Tuning a minibinder against Cytohesin 4

The target was this sequence from Cytohesin 4: MDLCHPEPAELSSGETEELQRIKWHRKQLLEDIQKLKDEIADVFAQIDCFESAEESRMAQKEKELCIGRKKFNMDPAKGIQYFIEHKLLTPDVQDIARFLYKGEGLNKTAIGTYLGERDPINLQVLQAFVDCHEFANLNLVQALRFREGASDLGFGG

The starting design was a 65-residue minibinder: MEELIEKFERLAEELEDNEDGDEEERRELIKKLARAVLEIGQNAEEEDDYRIVGESIYILFTLAN

Predicted complex (target, then binder):
Amino acid sequence: MDLCHPEPAELSSGETEELQRIKWHRKQLLEDIQKLKDEIADVFAQIDCFESAEESRMAQKEKELCIGRKKFNMDPAKGIQYFIEHKLLTPDVQDIARFLYKGEGLNKTAIGTYLGERDPINLQVLQAFVDCHEFANLNLVQALRFREGASDLGFGG
Amino acid sequence: MEELIEKFERLAEELEDNEDGDEEERRELIKKLARAVLEIGQNAEEEDDYRIVGESIYILFTLAN
Repeated sequence: MDLCHPEPAELSSGETEELQRIKWHRKQLLEDIQKLKDEIADVFAQIDCFESAEESRMAQKEKELCIGRKKFNMDPAKGIQYFIEHKLLTPDVQDIARFLYKGEGLNKTAIGTYLGERDPINLQVLQAFVDCHEFANLNLVQALRFREGASDLGFGG
Repeated sequence: MEELIEKFERLAEELEDNEDGDEEERRELIKKLARAVLEIGQNAEEEDDYRIVGESIYILFTLAN
């Protein structure tokens, strides 16, 4: 009695071929699973690389701000040029005025020197800077409401 | 120019005297002072005028904060 395996000893030629097809498909599926695992790992690595690059970019931005403030405090026009070149500030009059109004790390005497320069562009910045003081105590919502209700309350602007 | 500077100086003194006063009154004085600085800047023609603009901005910033 050599029947140690109740079923395999009686496989037909058709059943043997089907078993080989099943083994081949199983192998293909395992290879596909491994390939997908590798693709998932690669996607996560790309995400990690992007996040690390963003952190490095923010640190570089802070360094450039520090350098630009020192340059501004020594020579305001060169400081503004540095900020614009490094895309920390746009060459828009309103943007420059708000930046000076906040004054973070900027010497007050240097701000005055910049705004007191005789260049016509600097006079436009001065006007926008003065306007910042008119709206300093209002948030955006309050400013919009004052404008909408000006006829009722007699306020202009 | 001298009239504009005198106007600025009067407003600056008034703001200094109102240091512990009503917050709304202080805010209005700061707005008036800022406008006075702009008037000086708009009328500046000589080098000394621009120096005065710079000094008035320093004073405005100091008193407003």

The site was a mostly helical patch running from Lys108 to Asn137 of the target, with Arg118 on a loop. The binder met it mainly through its second and third helices. Below, residues numbered above 100 belong to the target and the rest to the binder. All structures were computed, so every effect on binding is a prediction, not a measurement.

Round one put arginine in place of Gln42, which grazed Leu123, and leucine in place of Tyr50, which lay against Gly116 and Arg118. The predicted effect was strongly negative. No reliable pose emerged, leaving the cause unclear.

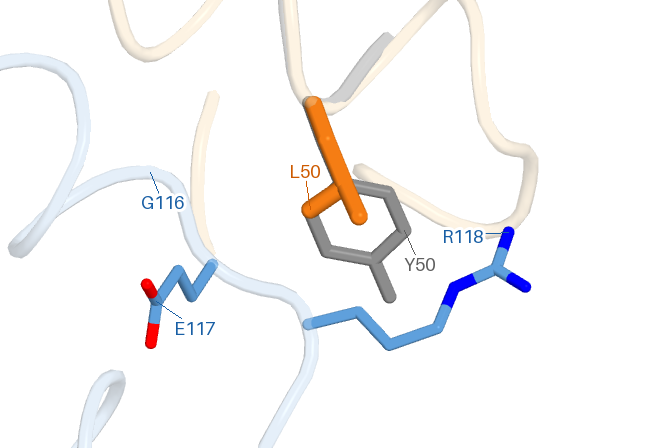
Leucine in place of Tyr50, overlaid on the earlier pose near Gly116, Glu117 and Arg118, with the old side chain gray, the new one orange and the target blue. Here and below, any dashes link polar atoms that lie close in one sampled model; the discussion ignores those that don't recur across predictions.

Round two tried valine in place of Glu47, at the edge of Arg118, and tryptophan in place of neighboring Tyr50. This pair was predicted to bind much worse than the start. It too lacked a dependable pose, so keeping an aromatic ring at 50 was not enough here.

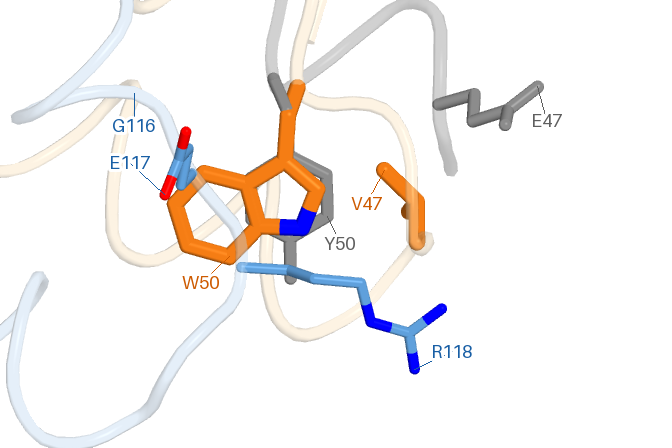
Tryptophan in place of Tyr50 and valine in place of Glu47, near Gly116, Glu117 and Arg118.

Round three placed tryptophan in place of Ala34, a second-helix residue touching Val130 and His133. The mutation was predicted to be beneficial, and this design became the current lead. Tryptophan kept both contacts, reached Phe129 and hydrogen-bonded to His133. Filling that space probably outweighed losses elsewhere, including Ile57's contact with Leu126.

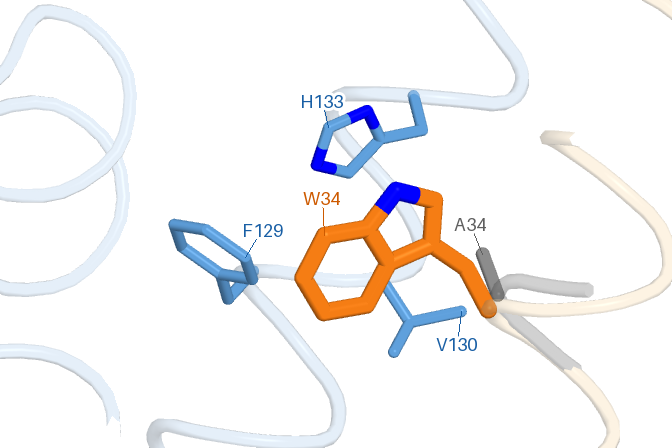
Tryptophan in place of Ala34, beside Phe129, Val130 and His133.

Round four combined serine in place of Trp34, which contacted Phe129, Val130 and His133, with glutamine in place of Tyr50, then resting on Arg118. The result was predicted to be highly deleterious. The pose shifted, and although glutamine still met Arg118, serine reached only Val130. Lost ring packing at either position could have contributed.

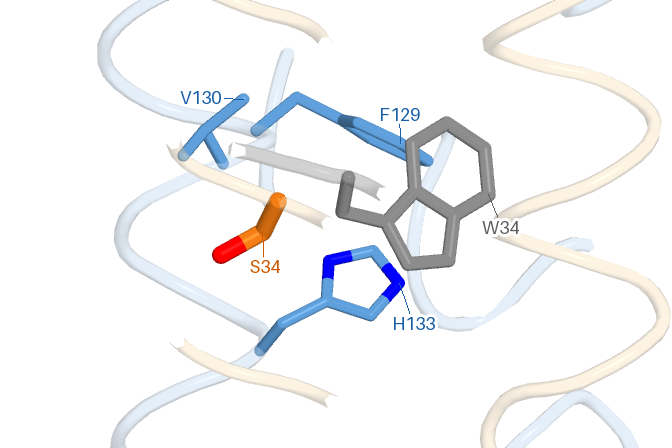
Serine in place of Trp34, beside Phe129, Val130 and His133.

Round five tested tyrosine in place of Glu47, a third-helix residue that formed a salt bridge with Arg118 in the current lead. The variant was predicted to bind worse. Tyrosine found no lasting contact, suggesting that the negative charge facing arginine mattered.

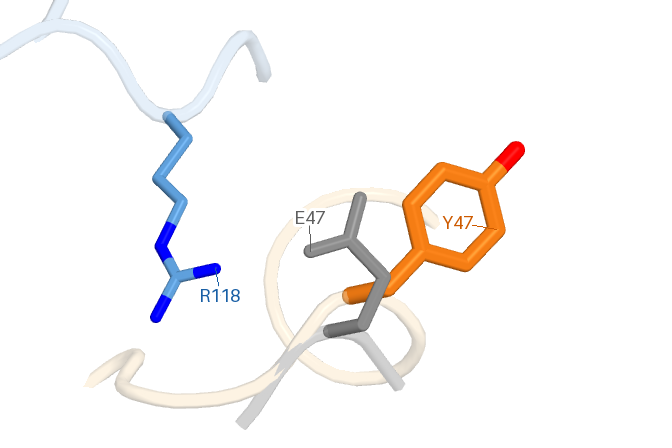
Tyrosine in place of Glu47, near Arg118.

Round six changed both of those Arg118 partners, with methionine in place of Glu47 and asparagine in place of Tyr50. Their predicted effect was sharply negative. Asparagine still touched Arg118, but methionine made no stable contact. Losing the charge pair and the broad ring together probably weakened the grip on this loop.

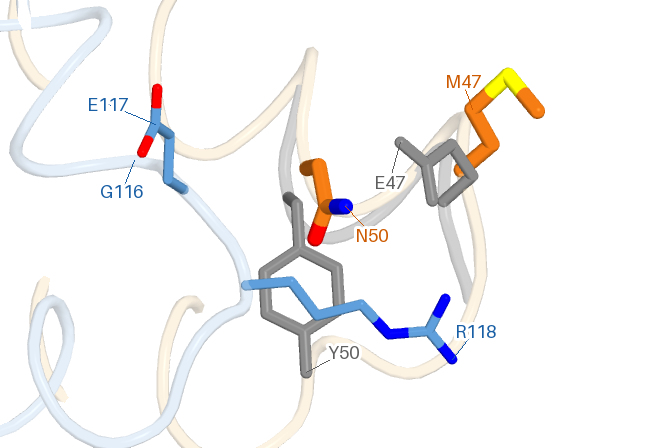
Asparagine in place of Tyr50 and methionine in place of Glu47, near Gly116, Glu117 and Arg118.

Round seven introduced isoleucine in place of Gly41, which skimmed Leu123, and histidine in place of Ile57, which sat on Gly112 and Leu115. Predicted binding was far worse, with no trustworthy pose. Crowding at 41 or a polar ring on a greasy surface might explain it.

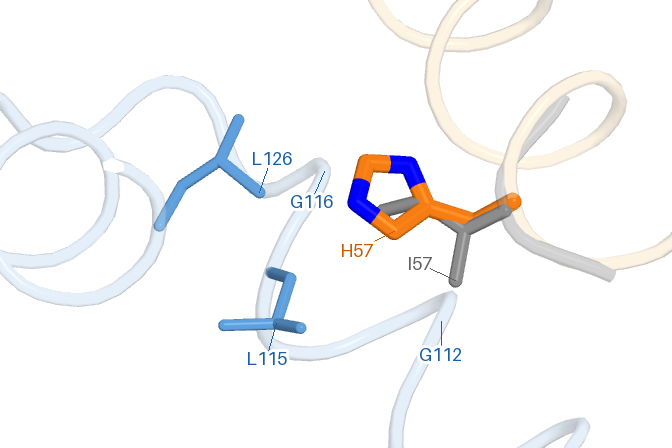
Histidine in place of Ile57, overlaid on the earlier pose near Gly112, Leu115, Gly116 and Leu126.

Round eight used histidine in place of Trp34, the partner of Phe129, Val130 and His133, and glutamine in place of Phe61, which leaned on Lys108, Ile111 and Phe129. Together they were predicted to be deleterious. Histidine kept the hydrogen bond to His133, and glutamine still met Lys108 and Ile111. Neither reached Phe129, a plausible source of the drop.

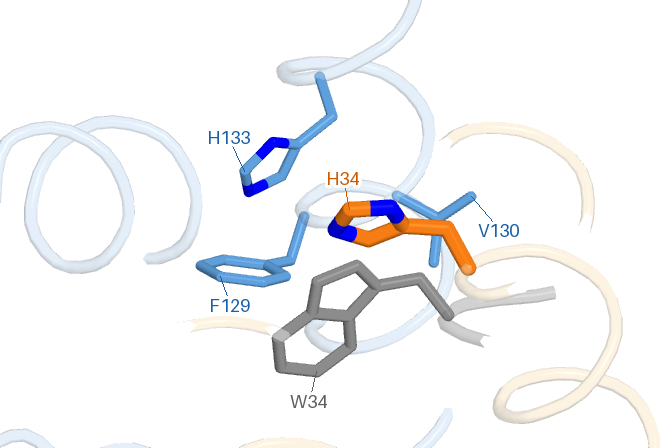
Histidine in place of Trp34, beside Phe129, Val130 and His133.

Round nine paired phenylalanine in place of Trp34, again facing Phe129, Val130 and His133, with tryptophan in place of Asn65, the terminal residue brushing Lys108. The predicted effect was large and negative. Phenylalanine kept the packing but not the hydrogen bond, while the new tryptophan settled against Lys108. These modest changes did not explain so big a loss.

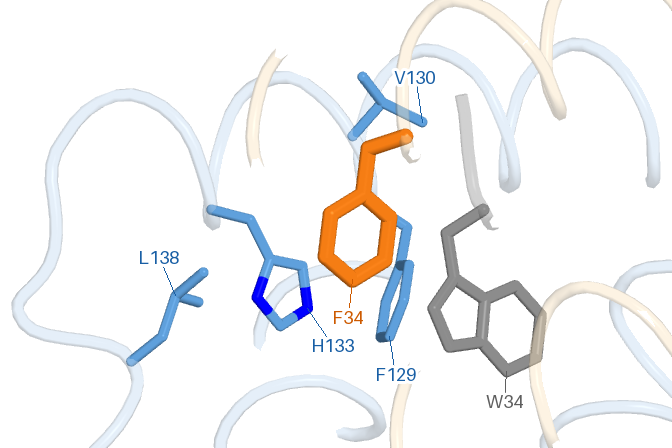
Phenylalanine in place of Trp34, with Phe129, Val130, His133 and Leu138.

Round ten brought alanine in place of Ile57, over Gly112 and Leu115, and glutamine in place of Phe61, over Lys108, Ile111 and Phe129. This design was predicted to bind better and became the current lead, retaining Trp34. Alanine only grazed the target, but glutamine hydrogen-bonded to the backbone of Lys108, and Tyr58 regained contact with that lysine. The smaller side chains may have let the third helix seat better, though neither was tested alone.

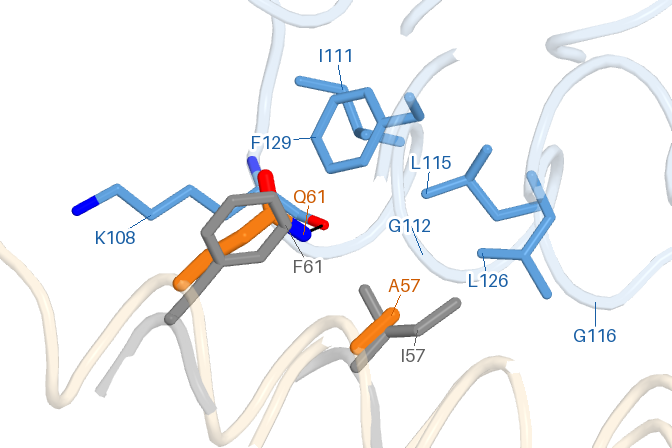
Glutamine in place of Phe61 and alanine in place of Ile57, near Lys108, Ile111, Gly112, Leu115 and Phe129.

Round eleven set isoleucine in place of Leu38, which nestled among Leu126, Gln127 and Val130, and alanine in place of Tyr50, on Gly116 and Arg118. The combination was predicted to be severely deleterious. No convincing pose remained. Isoleucine branches closer to the backbone and may have fitted poorly, while alanine removed most of tyrosine's surface.

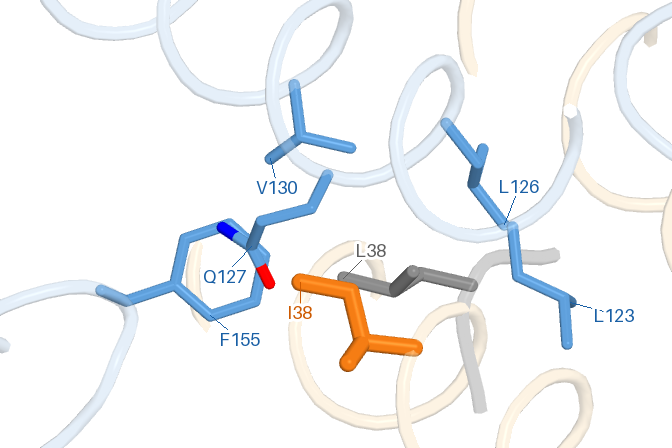
Isoleucine in place of Leu38, near Leu123, Leu126, Gln127 and Val130.

Round twelve put alanine in place of both Glu45, a loop residue with a backbone hydrogen bond to Arg118, and Glu47, that arginine's salt-bridge partner. The variant was predicted to bind far worse and could not be placed reliably. Removing the salt bridge was a likely contributor, since alanine could in principle keep a backbone bond.

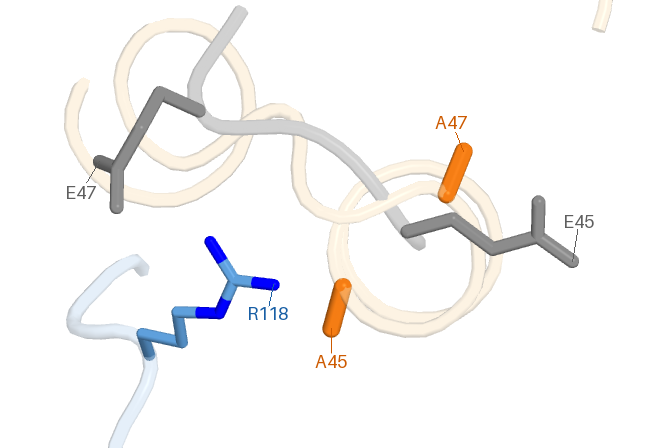
Alanine in place of Glu45 and Glu47, overlaid on the earlier pose near Arg118.

Round thirteen tried isoleucine in place of Gln42, lightly touching Leu123 and Gln127, with tyrosine in place of the salt-bridging Glu47. The predicted effect was negative. Isoleucine only brushed Leu123 and tyrosine only brushed Arg118. As in round five, the missing charge pair was the likely cost.

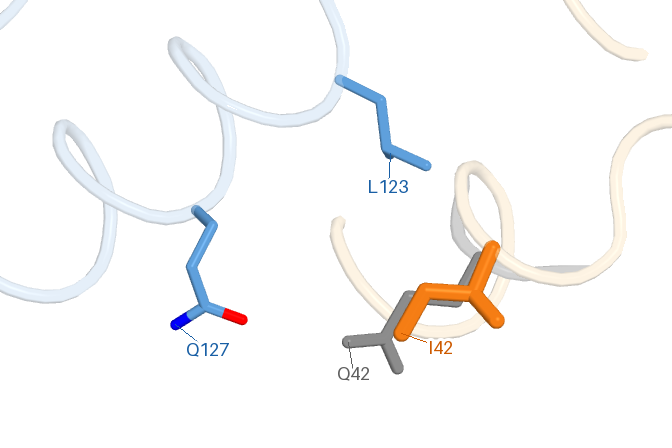
Isoleucine in place of Gln42, near Leu123 and Gln127.

Round fourteen combined alanine in place of Trp34, which covered Phe129, Val130 and His133, with valine in place of Ala57, barely in reach of Gly112 and Leu115. The pair was predicted to be beneficial and became the current lead. Alanine gave up Phe129 and the hydrogen bond, but valine packed against Gly112, Leu115 and Phe129. Gln61 also reached Phe129, and Leu60 met His133. The third helix appeared to take over surface that tryptophan had covered.

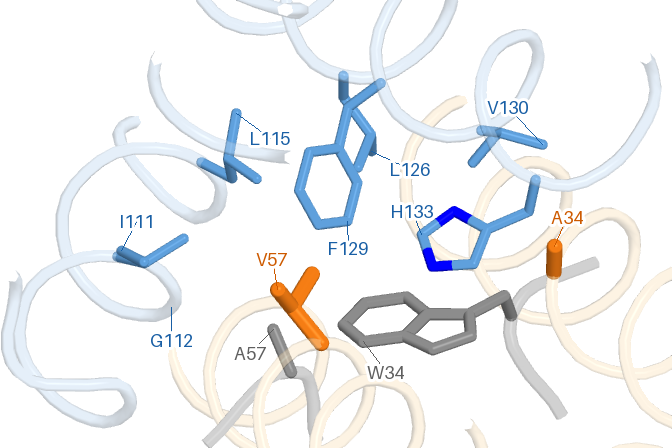
Alanine in place of Trp34 and valine in place of Ala57, with Gly112, Leu115, Phe129, Val130 and His133.

Round fifteen tested phenylalanine in place of Ala34, against Val130 and His133. It was predicted to bind worse. The ring reached Phe129, but Val57 lost that residue and Leu60 lost His133. Bulk at 34 had helped in round three, yet here it seemed to compete with the third helix.

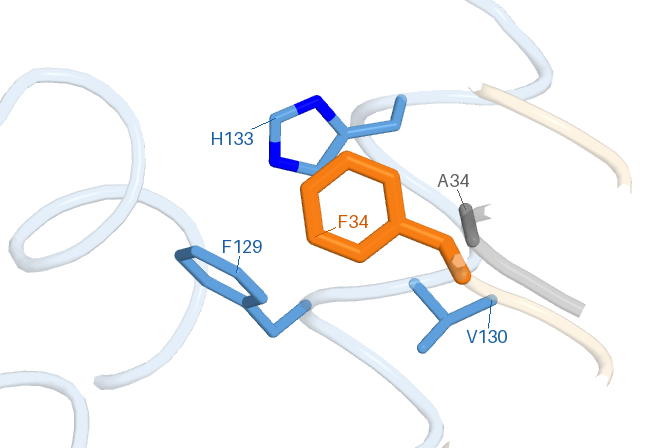
Phenylalanine in place of Ala34, beside Phe129, Val130 and His133.

Round sixteen put lysine in place of Glu45, whose backbone bonded to Arg118. The mutation was predicted to be neutral, and the current lead stayed. The hydrogen bond survived the charge reversal, probably because it did not rely on the side chain.

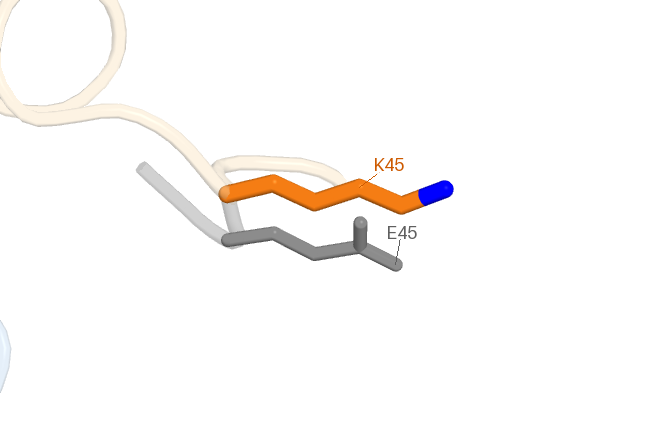
Lysine in place of Glu45, with no target residue close enough to draw.

The best design came from round fourteen. It had a confidently modeled interface and was predicted to bind far better than the start, differing only by valine in place of Ile57 and glutamine in place of Phe61.

Its sequence was: MEELIEKFERLAEELEDNEDGDEEERRELIKKLARAVLEIGQNAEEEDDYRIVGESVYILQTLAN

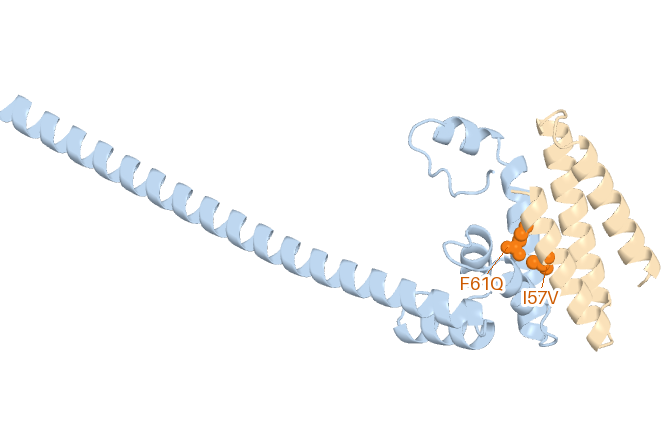
The final complex, with the target pale blue, the binder pale orange and the changed side chains as orange spheres.

Against this target, the predictions favored a compact hydrophobic residue at binder position 57, facing Gly112, Leu115 and Phe129, together with glutamine at 61 to bond with the Lys108 backbone. With that pair, alanine suited position 34 better than phenylalanine, apparently leaving room for Val57 and Leu60. Leu38 supplied packing around Leu126 and Val130, and Arg35 paired with Glu134.

At Arg118, the predictions favored an acidic side chain at 47 and tyrosine at 50, while position 45 contributed its backbone and tolerated lysine. They argued against removing the charge at 47 or crowding 34 once the third helix covered Phe129. Every variant lacking Tyr50 was also predicted to bind far worse, although each carried a second mutation.